Interviewer: The target is an archaeal RelE/StbE family mRNA interferase toxin from a type II toxin-antitoxin system: MNIPYEFELTETLENKFKKLQKKDRVLLIACRKKIFEIINNPYHYKHLKYEDRFRVHVRSSFILTYRVMEERKLVIFLDIEHHDNAYL

The starting design is a 93-residue minibinder: SDEEELEELIEIMDNFGRDFEAIVSEYLRILKEGAGILTEEEKQKIFEEIMQFARAFLKFAALDAEPDEVSEESRELAKRIKRKAEEAEELMA

Modelled complex:
């Protein structure tokens, strides 16, 4: 079994997750499942060209973004946004 | 469905916790039994791996979970993993 990466969420993402528990529990659960997949294989998903961020679709309409700090074996989950807003 | 998504998350968490507890337990055993044989560098590496497994599981299990989103098995796994991580910290003190 591979050693999973440690992970952290930004304050922005933590606050959004708290709101999702009330507004869209299914999206939150899907995010948690995606987080599990990512910490076990953070390089599986698409890397943003010319940036150090990764982008992953959750439930087709949302984009979860994260950064990998390889030296620390740490994934930092940055934000969750509807794909219409993810390019800001 | 919502019920299917929740059930899958619970199963993932239970499997994750079982695998992690087994690994943490074996590494903790090596740290304890190898104390007179292991170099300080080897001890530190094993300790860091114990903590990486423990922190990953404990953090994942705590992600804004409602009571019905964590099984009793995973709650017990979290308690045991946390206790083993604390024991590892004591051994390294």

Where do they meet?

Designer: Binder helix 1 lies along the target helix bearing I29, R32, K33 and F36. Helix 2 covers the target's N-terminal stretch, including I3, P4 and F7, and the following loop faces target Q21, R25 and R32. All structures and outcomes here are computed predictions, untested by experiment.

Interviewer: With the start as our reference, the first trial is K59W, at a helix 2 lysine touching target F7. What happens?

Designer: It is predicted to be neutral, so the reference stays. Tryptophan keeps target F7 and adds R32 and I35, but contacts lost elsewhere may offset that.

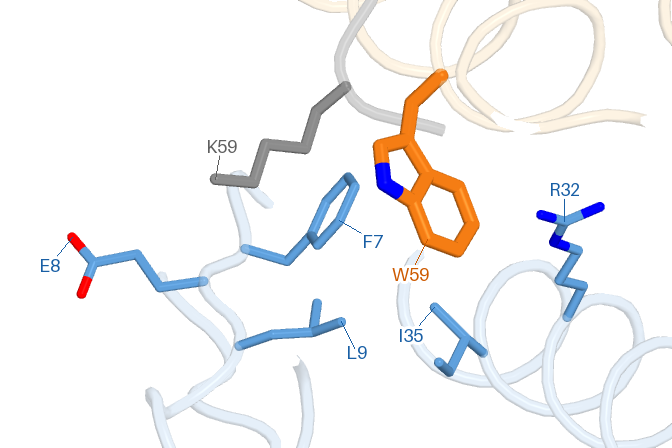
K59W beside target F7, R32 and I35, with the old side chain gray, the new one orange and target residues blue. Only one of the repeated predictions is pictured each time, with dashes for its possible hydrogen bonds; the description keeps to bonds found in a majority of the models.

Interviewer: What about D64M? This loop aspartate makes a backbone hydrogen bond with target Q21.

Designer: The predicted effect is positive, and this becomes the reference. Methionine trades that bond for contact with target R32, while binder F60 reaches target I35. A flexible nonpolar chain may suit the arginine's hydrocarbon stem.

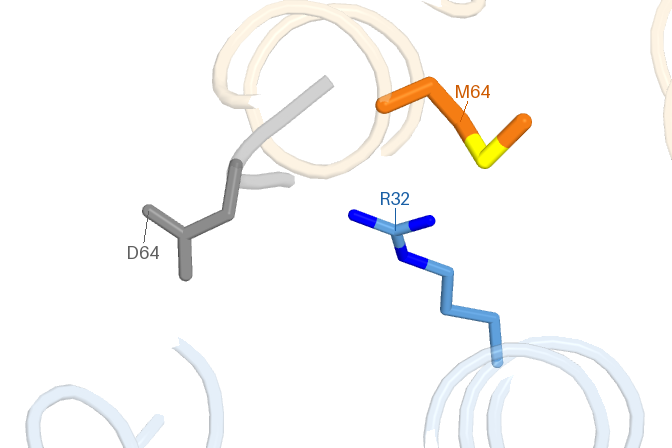
D64M near target R32, with the old binder laid onto the new pose.

Interviewer: In helix 1, D2 touches target V26, while Y27 has no steady target contact. How does D2E+Y27L fare?

Designer: It is predicted to be advantageous, and both changes carry forward. Glutamate keeps target V26 and adds a salt bridge to R25, probably through its longer reach. Binder L27 makes no steady target contact either, but neither change can be credited alone.

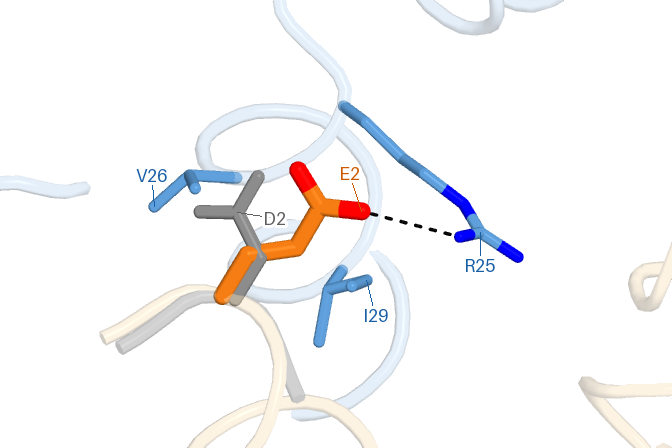
D2E beside target R25, V26 and I29.

Interviewer: F60, in helix 2, rests against target F7, R32, I35 and F36. What does F60I do?

Designer: It is predicted to be damaging, so F60 stays. Isoleucine holds target F7 and F36 and gains I39, but loses R32 and I35. The flat ring seems to span this patch better.

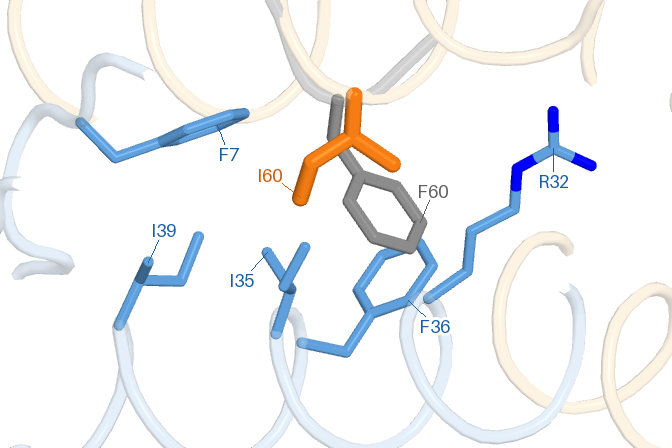
F60I among target F7, R32, I35, F36 and I39.

Interviewer: And R55E+E69Q? Helix 2's R55 forms a salt bridge with target E6. The loop's E69 pairs with target R25 and R32 and hydrogen-bonds to Q21.

Designer: The predicted effect is strongly negative, and the pair is dropped. E55 puts a like charge beside target E6, and Q69 makes only a hydrogen bond to target R32. Lost charge complementarity is the likely cause, though each change's share is unknown.

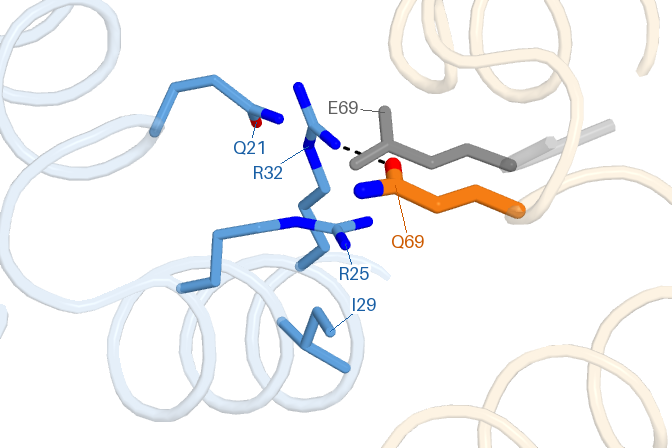
E69Q near target Q21, R25 and R32.

Interviewer: L6Y+F60W alters the helix 1 leucine touching target I29 and the ring against target F7, R32, I35 and F36. The result?

Designer: It is predicted to be severely deleterious, and the reference stands. Y6 only grazes target R25 and I29, while W60 retains just target F7 and F36. Either larger ring may fit poorly.

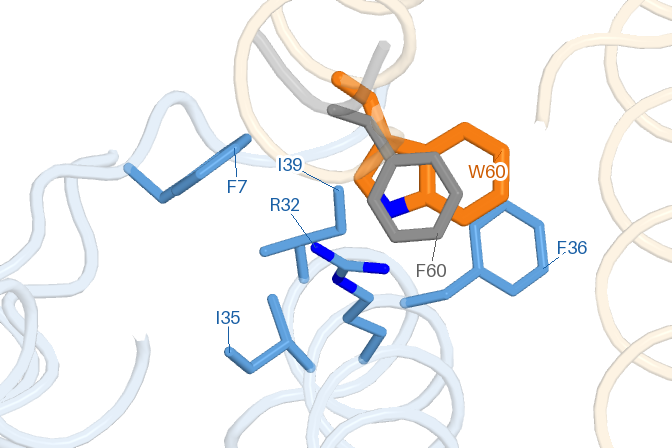
F60W among target F7, R32, I35 and F36.

Interviewer: Helix 2's Q52 touches target I3 and hydrogen-bonds to the backbone of target P4. What about Q52H?

Designer: It is predicted to be tolerated, but is not kept. Histidine preserves both interactions and adds target Y5 and a hydrogen bond to E6, while binder E49 loses target I3. Extra contacts need not improve a design.

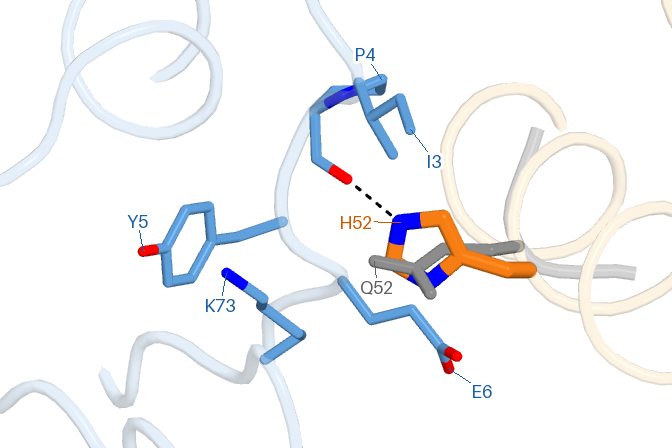
Q52H beside target I3, P4, Y5 and E6.

Interviewer: D19, in helix 1, lies against target M1. How does D19F do?

Designer: It is predicted to be neutral, so D19 stays. The ring touches the same methionine and finds no new partner.

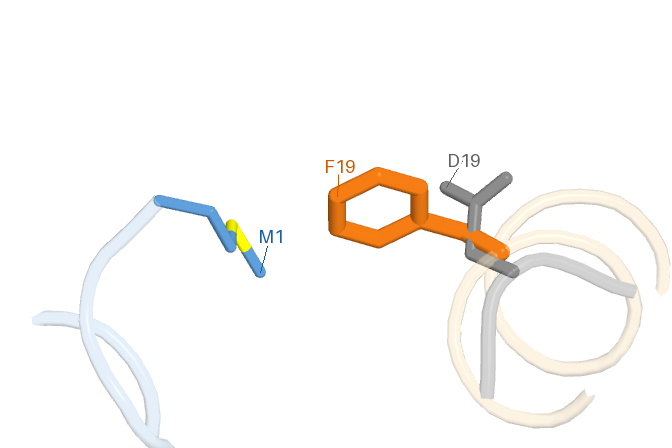
D19F beside target M1.

Interviewer: And D19L, at that same contact with target M1?

Designer: This too is predicted to be neutral and is set aside. Leucine has no steady target contact, and binder F20 also loses target M1. Position 19 apparently contributes little.

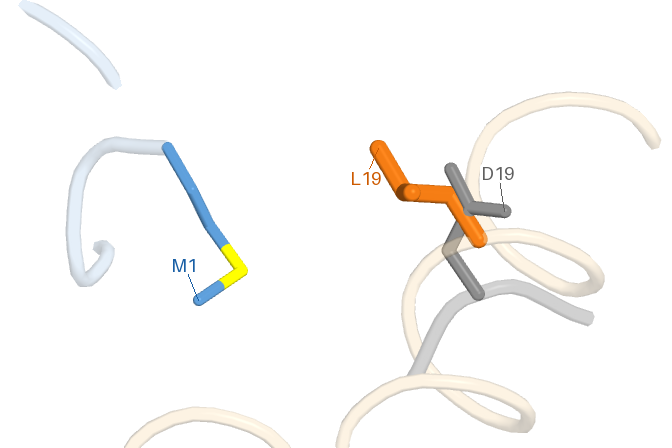
D19L near target M1.

Interviewer: The loop's A65 only brushes target Q21 and R32. What comes of A65K?

Designer: It is predicted to be beneficial and joins the reference. Lysine brushes the same residues just as lightly, so the contacts do not explain the gain.

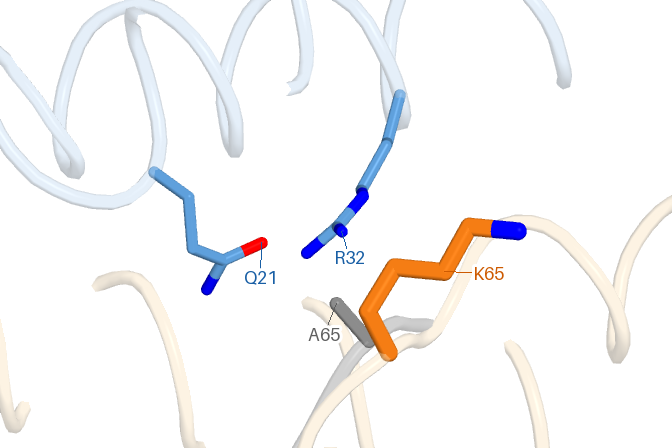
A65K near target Q21 and R32.

Interviewer: Helix 2's F53 covers target I3 and P4, and the loop's E66 skims target Q21 and R25. What about F53Y+E66Y?

Designer: The pair is predicted to be highly damaging, and neither change is kept. Y53 retains target I3 and P4, and Y66 makes a backbone hydrogen bond with target R32. However, binder D68 loses its salt bridge to target R25, and binder E69 its hydrogen bond to target Q21. A disturbed loop is plausible, though Y53 may also contribute.

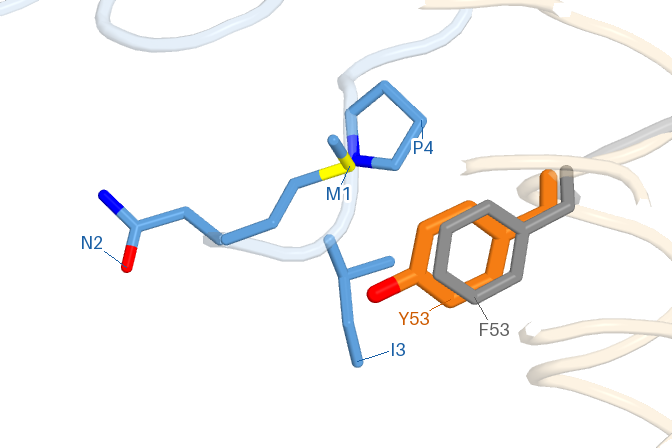
F53Y beside target M1, N2, I3 and P4.

Interviewer: What if F53A removes that ring from target I3 and P4?

Designer: It is predicted to be tolerated, leaving the reference unchanged. Alanine scarcely reaches target I3, but binder F16 picks up target P4, perhaps compensating.

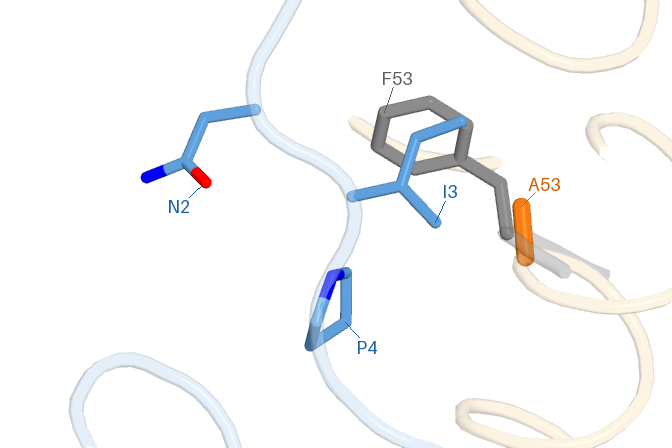
F53A near target N2, I3 and P4.

Interviewer: In helix 1, L6 meets target I29 and F16 meets target F36. How does L6A+F16I compare?

Designer: It is predicted to be neutral and is not carried forward. I16 still meets target F36. A6 nearly loses target I29, but binder E5 now touches it, which may cushion the loss.

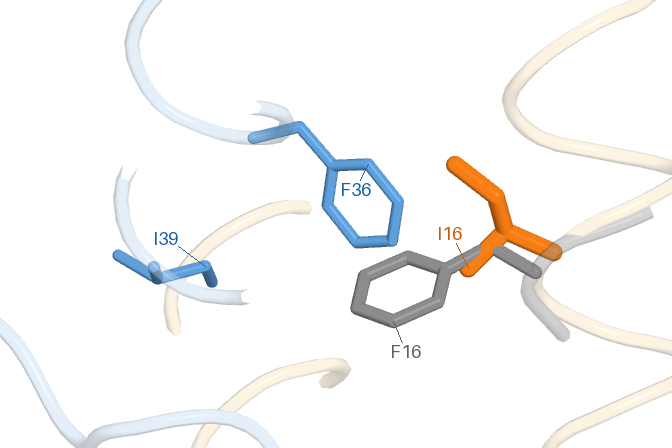
F16I beside target F36 and I39.

Interviewer: F20, further along helix 1, contacts target P4. What does F20V do?

Designer: The predicted effect is positive, making this the reference. Valine touches target M1, and binder F16 gains target M1, P4 and I39. The smaller side chain may let that neighboring ring settle against the target.

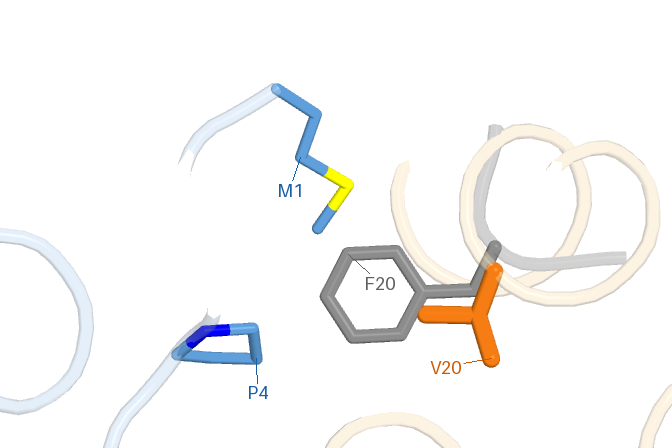
F20V beside target M1 and P4.

Interviewer: Helix 1's E5 has a salt bridge and a backbone hydrogen bond with target K33. And E5D?

Designer: It is predicted to be neutral, so E5 remains. Aspartate keeps both interactions, suggesting that either acid is long enough.

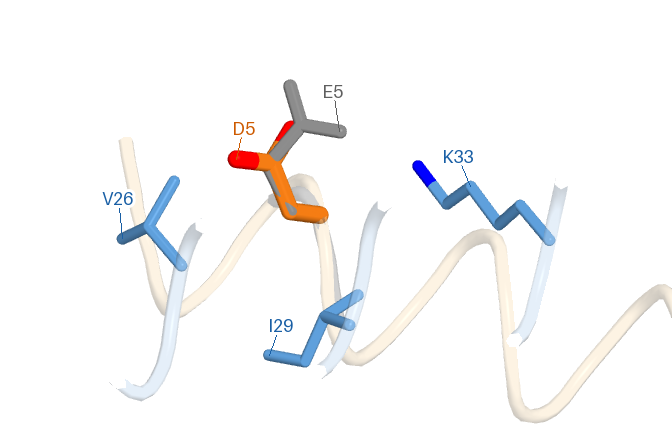
E5D near target V26, I29 and K33.

Interviewer: E5T+L9Y replaces that partner of target K33 and the nearby leucine against target I29, R32 and K33. What follows?

Designer: It is predicted to be deleterious, and the reference holds. T5 touches target I29 but loses both bonds to K33, while Y9 keeps the leucine's partners. The missing charge may be responsible, though tyrosine's bulk could also matter.

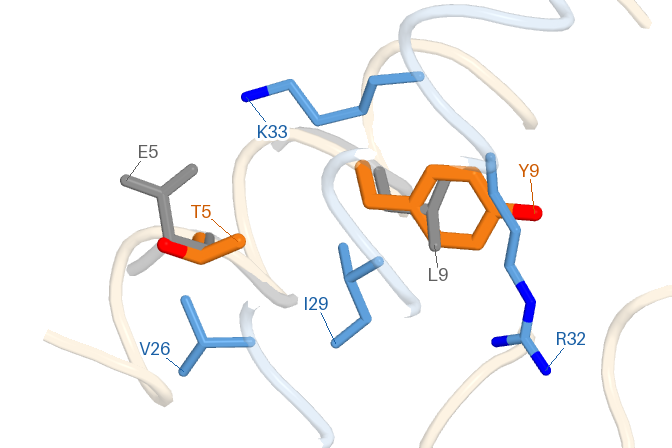
E5T+L9Y beside target V26, I29, R32 and K33.

Interviewer: What about E69R, at the loop glutamate bonded to target Q21, R25 and R32?

Designer: The predicted effect is negative, so E69 stays. Arginine makes no lasting target contact, probably because the target's arginines repel it.

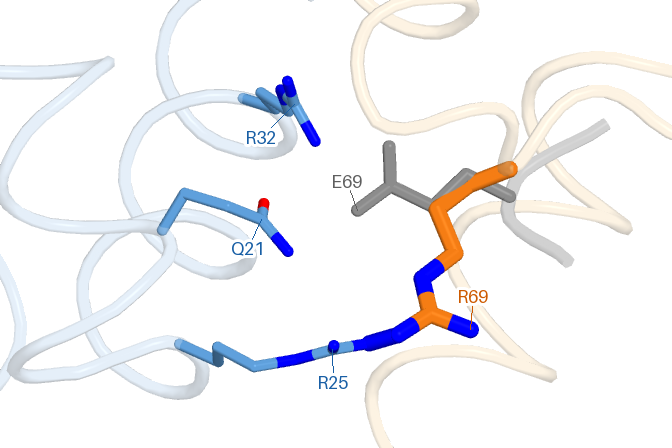
E69R near target Q21, R25 and R32.

Interviewer: Which design ranks best overall?

Designer: The one carrying D2E+F20V+Y27L+D64M+A65K, which is predicted to be far better than the start, with a confidently modelled interface: SEEEELEELIEIMDNFGRDVEAIVSELLRILKEGAGILTEEEKQKIFEEIMQFARAFLKFAALMKEPDEVSEESRELAKRIKRKAEEAEELMA

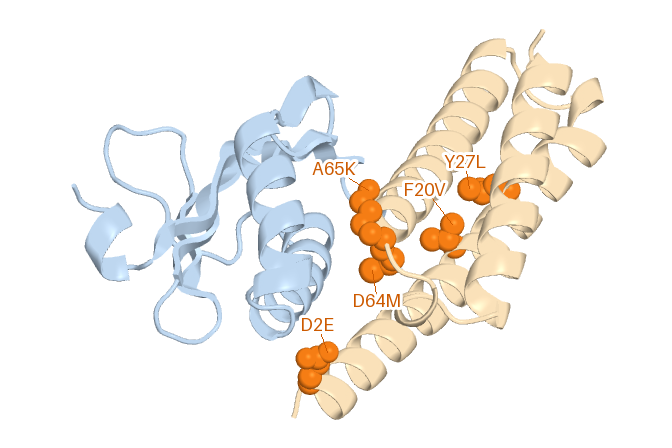
The final complex, with the target pale blue, the binder pale orange and side chains that differ from the start as orange spheres.

Interviewer: So what does this target want from a binder?

Designer: The predictions favor a nonpolar center bordered by complementary charges. Centrally, binder F60 suits target F7, I35 and F36 better than isoleucine does, with L9, I12, F16 and L63 supplying the surrounding contacts. Valine is favored over phenylalanine at binder position 20, as is methionine over aspartate at 64. Lysine helps at 65 for unclear reasons.

At the edges, the favored design presents acids to the target's basic residues: E2 and D68 to target R25, E5 and E8 to target K33, and, with the clearest support, E69 to target R25 and R32. Binder position 19 is permissive, and 52, 53 and 59 each accept a substitution without gain.

The predictions argue against a positive charge at binder position 69. With less certainty, because the changes come in pairs, they also disfavor an acid facing target E6, removing the acid at 5, and larger aromatic side chains at 6, 9, 60 or 66.